The binder covers a mixed surface on a nuclear transport factor 2 family protein from Herbidospora: nonpolar side chains from strands and a helix, bordered by loops that carry aromatic, polar and charged groups. It is a nanobody, numbered here sequentially rather than by an antibody scheme.

Target sequence: MDFIELTERAWKANREGDASFYDAYLTDDPVAISPWGVETDRAAILRTFAENENPYTRTDQSEHRVVRLSDTSVVHTARVEIDSERGTMVVHATTTMVLDSSGAWRAAVFQITPVA

Starting nanobody: EVQLLESGGGEVQPGGSLRLSCAASGFTVSDRIMSWYRQAPGKQREWVSTILPDGGTLYAESVKGRFTISRDNAKNTLYLQMSSLRAEDTAVYYCATPKSEKPSFLPFPDQYWGQGTLVTVKP

Folding the sequences together gives this model.
């Protein structure tokens, strides 16, 4: 599995407000975390992406790491430069992904921390 | 009802220091996420620093170690202490706080903004 490519597709879906991608990508009980809020309601997470109130104009990942926890679980981390109409920021993003019974890798936990 | 008023900007030589203030009304500063942003001429507004209700602080890579965000709860005022200033720090500086008491997990929530204070670092 190319986890870097999968997270690239996820950031592209984020920029485009593609809630259908996230509906397939998120596990049944996902968690999204940032300093601004924690969201555990799957429908609320999907609505946030679908509403796309502040479309990102650029997301550049770098400094990728893939940490294998088991044959069915991985953690991806990267530095992500985010440009948007409301401003620019750099974050470290962490995505915990699990392999489901269909053989698809899905995001269970997503967390961002603004880079210092 | 919510108002944010920045002050303390001015001209400074490279390597100098300034302290910016953001006087808040209509809410309690210590109950809110509070942030500084800046906008240089011809550039997008960029995030600079955030202080969380619990006192945790966050800084953009470009200012870490040079800028310090703080607040004075008795004066209901947010501060940005800037030191070791460089020409690239020249910008209008804004304070901001999310409009929602439960903002989204995404960065760049919809916010109240002040009118800004200009900082000019001479080349």
């Amino acid at each position: 599995m190319d986890f870097i490519e999968l997270t690239e597709r996820a950031w592209k879906a984020n920029r485009e407000g593609d809630a259908s991608f996230y509906d397939a990508y998120l596990t049944d009980d996902p968690v999204a975390i940032s300093p601004w809020g924690v969201e555990t309601d799957r429908a609320a997470i999907l609505r946030t992406f679908a509403e796309n109130e502040n479309p990102y104009t650029r997301t550049d990942q770098s400094e990728h790491r893939v940490v294998r926890l088991s044959d069915t679980s991985v953690v991806h981390t990267a530095r992500v430069e985010i440009d948007s109409e409301r401003g620019t920021m750099v974050v470290h993003a962490t995505t915990t992904m699990v392999l489901d019974s269909s053989g698809a890798w899905r995001a269970a936990v997503f967390q961002i921390t603004p880079v210092a | 009802e919510v108002q944010l008023l920045e002050s303390g900007g001015g001209e400074v030589q490279p390597g100098g220091s300034l302290r910016l203030s953001c006087a808040a009304s209509g809410f309690t500063v210590s109950d809110r996420i509070m942030s500084w942003y800046r906008q240089a001429p011809g550039k997008q507004r960029e995030w600079v620093s955030t202080i969380l209700p619990d006192g945790g602080t966050l800084y953009a890579e470009s200012v870490k170690g040079r800028f310090t965000i703080s607040r004075d709860n008795a004066k209901n005022t947010l501060y940005l202490q800037m030191s070791s200033l460089r020409a690239e720090d020249t910008a209008v500086y804004y304070c901001a706080t999310p409009k929602s008491e439960k903002p989204s997990f995404l960065p760049f929530p919809d916010q109240y903004w002040g009118q800004g204070t200009l900082v000019t670092v001479k080349p």

Every structure, and every verdict on whether a mutation helps, harms or leaves binding alone, is computed rather than measured. Each mutant is made from the running best and compared with it.

Q: What does leucine in place of Phe108, in the binder's CDR3, do?

A: The modelled interaction gets much stronger, and this becomes the running best. Leucine keeps phenylalanine's contacts with target Gly87, Thr88 and Met89, leaves Ile82 and Arg86, and moves its backbone hydrogen bond from target Arg86 to Asn54. Binder Leu106 also reaches target Phe49, suggesting that the loop seats better.

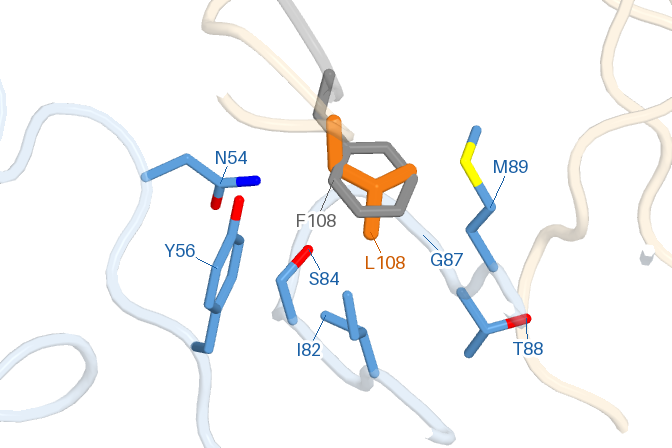
Leucine (orange) in place of Phe108 (gray), with target residues including Asn54, Thr88 and Met89 in blue. Dashes in these pictures mark polar contacts in a single prediction; the text counts only contacts that most of the models share.

Q: How does valine in place of Asp110, also in CDR3, fare?

A: It ranks far worse. Aspartate forms a salt bridge with target Arg86, although it lies near the like-charged Glu53. Valine touches target Glu53 and Asn54, which apparently cannot make up for the lost bridge. A backbone hydrogen bond between binder Glu61 and target Val115 also disappears.

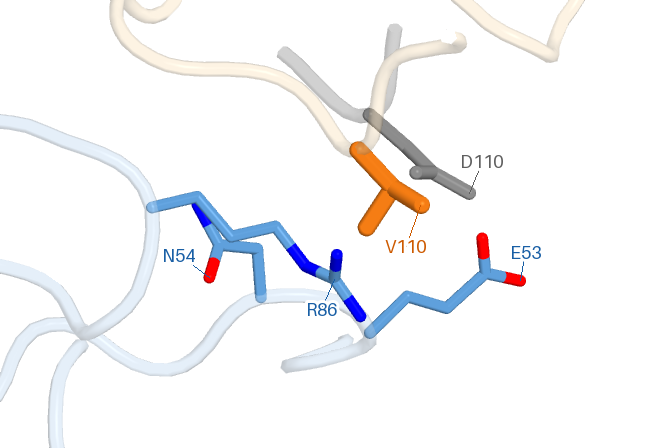
Valine in place of Asp110, with target Glu53, Asn54 and Arg86.

Q: What about isoleucine in place of both Leu58 in CDR2 and Pro107 in CDR3, plus valine in place of Leu108?

A: The combination is predicted to be very damaging. The original residues touch target Pro35, Trp36 and Met89, respectively, among others. The mutant cannot be placed reliably on the target, so no single mutation can be blamed.

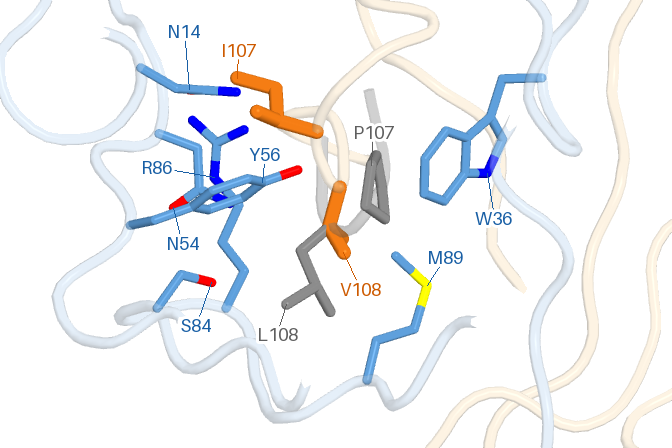
Valine in place of Leu108 and isoleucine in place of Pro107, with target Trp36, Tyr56 and Met89.

Q: What follows from proline in place of Ile33, in CDR1?

A: The mutant ranks better and is carried forward. Both residues rest against target Trp36. In the binder's framework, Arg45 gains a hydrogen bond to the backbone of target Arg86, and Trp47 reaches target Val115. Proline may help by restricting the backbone while preserving a nonpolar contact.

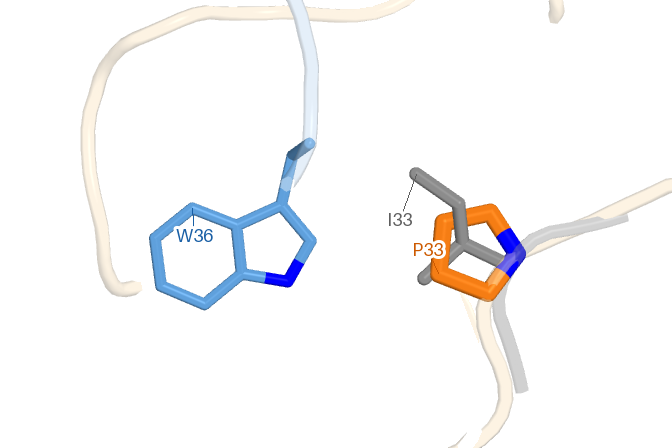
Proline in place of Ile33, beside target Trp36.

Q: And leucine in place of Pro109, in CDR3?

A: This is predicted to weaken binding greatly. Either residue only grazes target Asn54, so direct contacts explain little. Binder Arg45 loses its new hydrogen bond and binder Pro107 leaves target Val91, perhaps because the loop shifts.

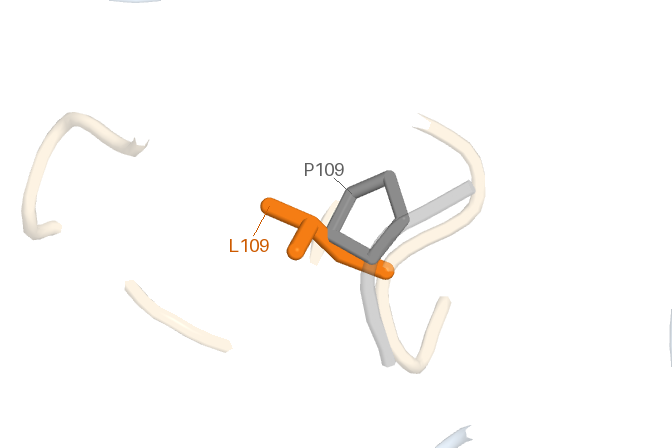
Leucine in place of Pro109, with no target residue near enough to draw.

Q: How does glutamine in place of Leu106, in CDR3, compare?

A: It is predicted to be tolerated, without displacing the running best. Leucine's contact with target Phe49 gives way to a hydrogen bond with Asn14 and contact with Tyr56, apparently an even trade.

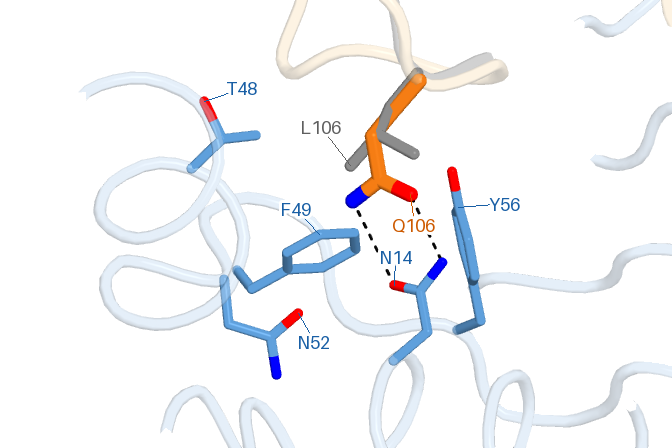
Glutamine in place of Leu106, with target Asn14, Phe49 and Tyr56.

Q: What happens with isoleucine in place of Leu106?

A: The ranking is about level, and leucine stays. Isoleucine lies against target Thr48 instead of Phe49. This position seems able to find different partners for different side chains.

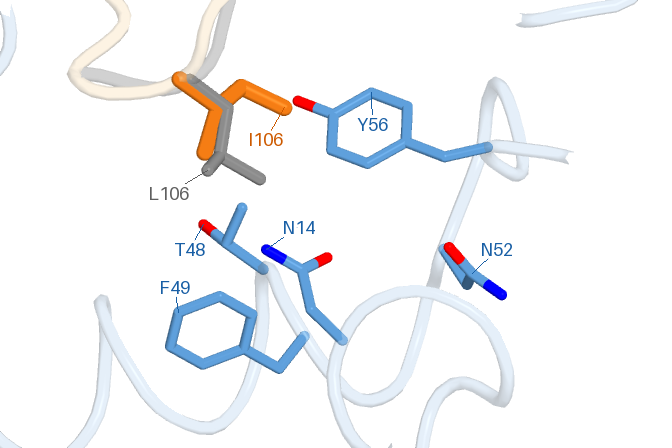
Isoleucine in place of Leu106, with target Thr48 and Phe49.

Q: Suppose CDR3 takes serine in place of Pro103, glycine in place of Phe105 and threonine in place of Leu106?

A: The modelled interaction gets far weaker. Serine keeps the contact with target Gly37 and adds a hydrogen bond to Ser34, but glycine and threonine merely brush the surface. Removing the ring that sits among target Ala32, Glu39, Ile45, Thr48 and Phe49 is a plausible cause, though this mutant does not isolate it.

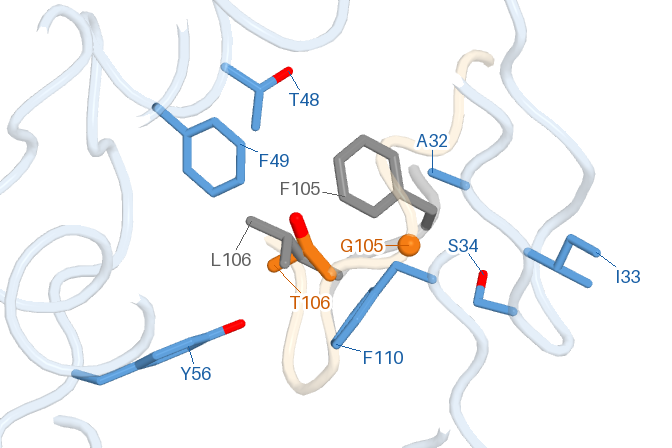
Glycine in place of Phe105 and threonine in place of Leu106, with target Ala32, Thr48 and Phe49.

Q: What is the effect of lysine in place of Asp110?

A: It ranks worse. A positive charge might suit target Glu53, but lysine scarcely reaches it or Asn54, and the salt bridge to target Arg86 is gone. As with valine, losing that pairing probably outweighs any relief from repulsion.

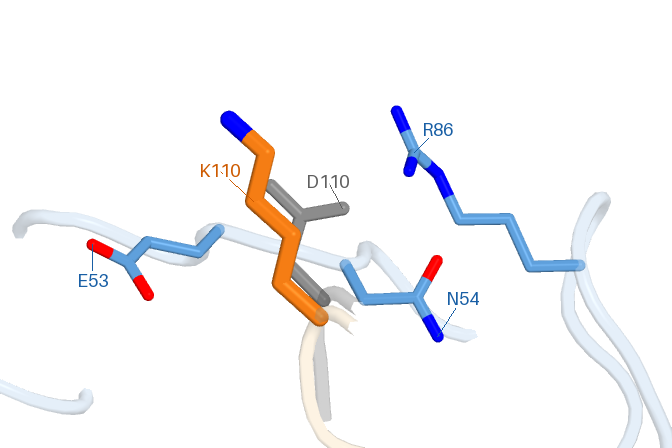
Lysine in place of Asp110, with target Glu53, Asn54 and Arg86.

Q: How does CDR3 respond to tryptophan in place of Pro107?

A: The mutation is predicted to be severely damaging. Proline nestles among target Trp36, Tyr56, Ile82, Met89, Val91 and Ile112, with a backbone hydrogen bond to Tyr56. No trustworthy complex emerges with tryptophan, which may be too bulky or may alter the loop's shape.

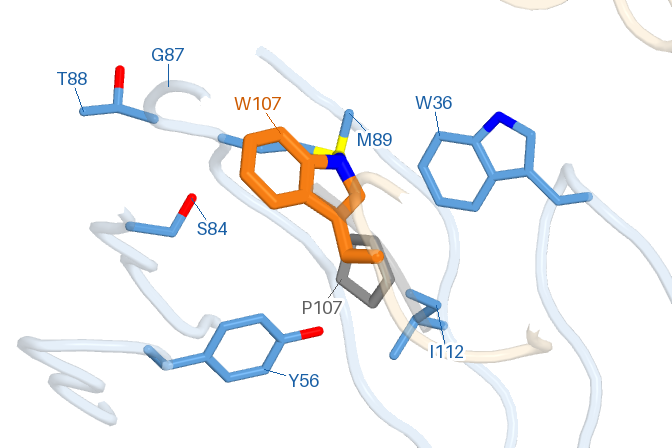
Tryptophan in place of Pro107, with target Trp36, Tyr56, Met89 and Ile112.

Q: What comes of tyrosine in place of Leu52 and isoleucine in place of Leu58, both in CDR2, with valine in place of Leu108?

A: Together they rank far worse. Tyrosine keeps target Pro35 but loses Trp36, and isoleucine moves from target Pro35 to Pro114. Valine makes backbone hydrogen bonds to target Asn54 and Tyr56 but lacks leucine's packing against Ile82, Gly87, Thr88 and Met89. Poorer nonpolar coverage may explain the combined loss.

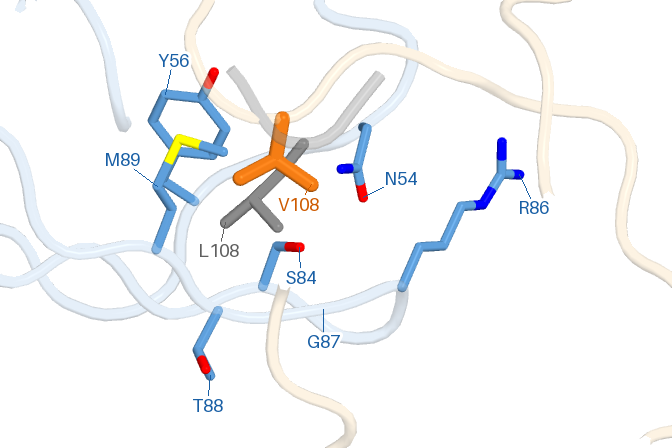
Valine in place of Leu108, with target Asn54, Tyr56 and Met89.

Q: What does isoleucine in place of Leu58 do alone?

A: Predicted binding is essentially unchanged, and the running best stands. Both isomers touch target Pro35. The two triple mutants containing this mutation therefore probably suffer from their other changes, or from the combination.

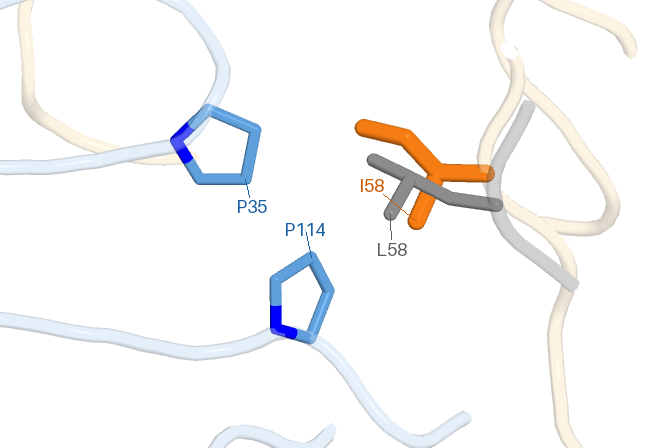
Isoleucine in place of Leu58, with target Pro35 and Pro114.

Q: Where does leucine in place of Phe105 rank?

A: Far below the running best. Leucine touches target Gly37 and Glu39, giving up the ring's contacts with Ala32, Ile45, Thr48 and Phe49. Being hydrophobic seems insufficient here, as a large, flat ring may be needed to span strand and helix.

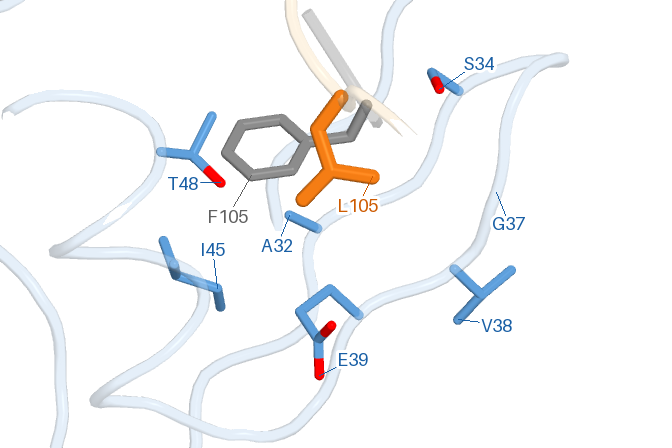
Leucine in place of Phe105, with target Ala32, Gly37, Glu39 and Ile45.

Q: How about valine in place of Leu58?

A: The modelled interaction gets weaker. Valine retains target Pro35 and adds Pro114. Binder Trp47 loses target Val115, but it also does so with the tolerated isoleucine, so the contacts leave this result unexplained.

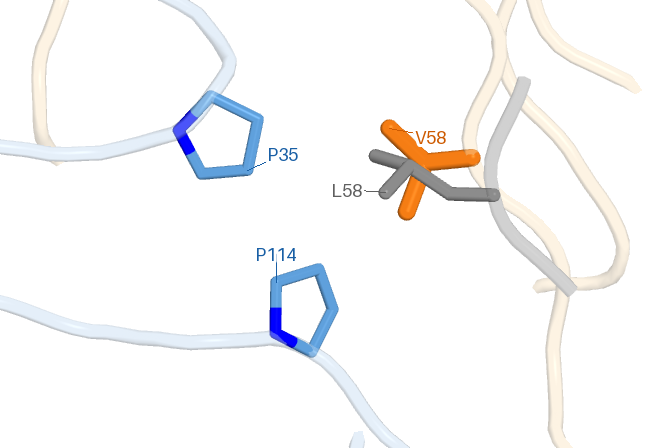
Valine in place of Leu58, with target Pro35 and Pro114.

Q: What if CDR3 has asparagine in place of both Phe105 and Asp110, and proline in place of Leu106?

A: Binding is predicted to weaken sharply, and the mutant's placement is uncertain. It removes the aromatic ring and the leucine that meet target Phe49, along with the charge that pairs with target Arg86. Their separate costs cannot be told apart.

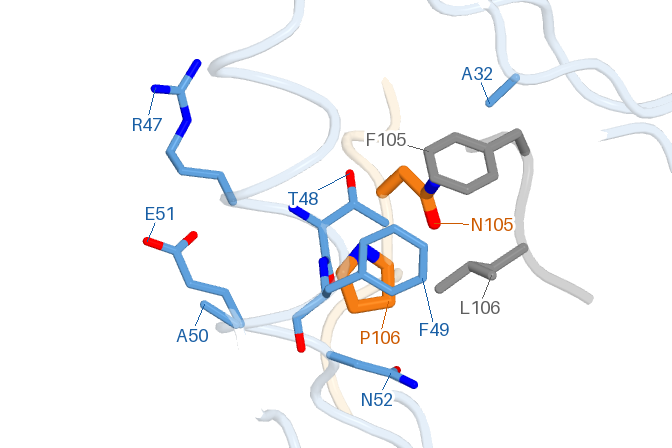
Asparagine in place of Phe105 and proline in place of Leu106, overlaid on the earlier design's pose, with target Ala32, Thr48 and Phe49.

Q: What if CDR3 has glutamine in place of Leu106, leucine in place of Pro109 and glutamate in place of Gln111?

A: The set is predicted to be advantageous and becomes the running best. Gln106 lies against target Thr48, while Leu109 meets target Glu53 and makes a backbone hydrogen bond to Arg86. Where Gln111 hardly reaches target Arg86, glutamate forms a salt bridge, despite the nearby Glu53. Gln106 alone is neutral and Leu109 alone very damaging, so the mutations may depend on one another, but Glu111 is not tested alone.

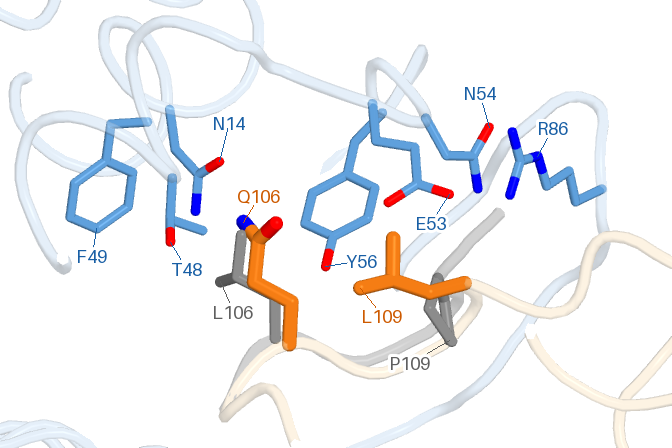
Glutamine in place of Leu106 and leucine in place of Pro109, with target Thr48, Glu53 and Arg86.

Q: What does asparagine in place of Glu111 then do?

A: It ranks far worse. The shorter, neutral side chain makes no lasting target contact. Binder Asp110 resumes the salt bridge with target Arg86, but binder Arg45 loses hydrogen bonds to target Arg86 and Thr88. Glutamate's bridge thus appears to support the wider interface in this loop.

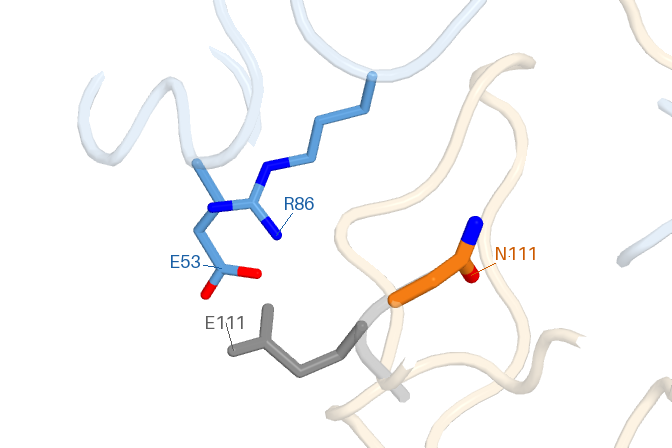
Asparagine in place of Glu111, with target Glu53 and Arg86.

Q: How do serine in place of Gly56, glycine in place of Ser100 and glutamine in place of Glu111 fare together?

A: They are predicted to be highly damaging, with no dependable bound arrangement. Neither Gly56 in CDR2 nor Ser100 in CDR3 consistently touches the target. The lost charge opposite target Arg86 is one suspect, and altered loop flexibility is another.

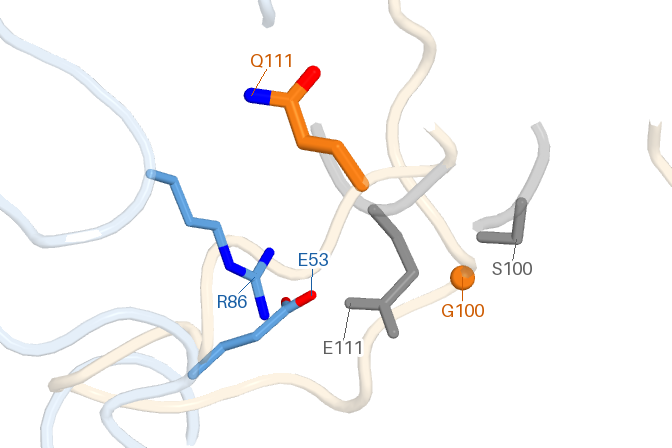
Glutamine in place of Glu111 and glycine in place of Ser100, overlaid on the earlier design's pose, with target Glu53 and Arg86.

Q: What results from arginine in place of Phe105?

A: The modelled interaction becomes far weaker, and no convincing docked structure is found. Arginine could in principle pair with target Glu39, but the ring's nonpolar neighbours, target Ala32, Ile45 and Phe49, probably make a poor home for a charge.

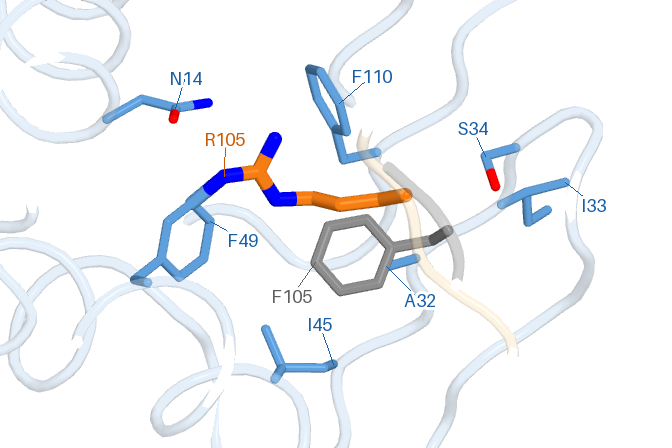
Arginine in place of Phe105, with target Ala32, Ile45 and Phe49.

The overall best design carries Pro33, Gln106, Leu108, Leu109 and Glu111. It ranks far better than the start, and its interface is predicted with confidence.

Final sequence: EVQLLESGGGEVQPGGSLRLSCAASGFTVSDRPMSWYRQAPGKQREWVSTILPDGGTLYAESVKGRFTISRDNAKNTLYLQMSSLRAEDTAVYYCATPKSEKPSFQPLLDEYWGQGTLVTVKP

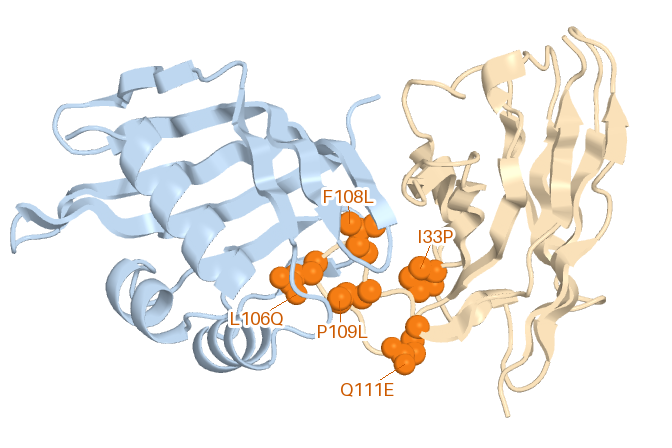
The final complex, with the target pale blue, the binder pale orange and side chains that differ from the start as orange spheres.

Against this target, the predictions favor a CDR3 with Phe105 between strand and helix, compact Pro107 against target Trp36 and Ile112, and Leu108 along target Gly87 to Met89. They also favor an acidic partner for target Arg86, supplied by Asp110 or, in the final loop, Glu111. Around these, binder Pro33, Leu52 and Leu58 cover the target's Pro35 and Trp36 patch, while framework Arg45 and Trp47, never varied, bond to the backbone of target Thr88.

Binder position 106 accepts leucine, isoleucine or glutamine, and 58 accepts isoleucine. The predictions argue against a smaller or charged residue at 105, tryptophan at 107, valine at 58, leucine at 109 without its accompanying mutations, and removing the acid that pairs with target Arg86.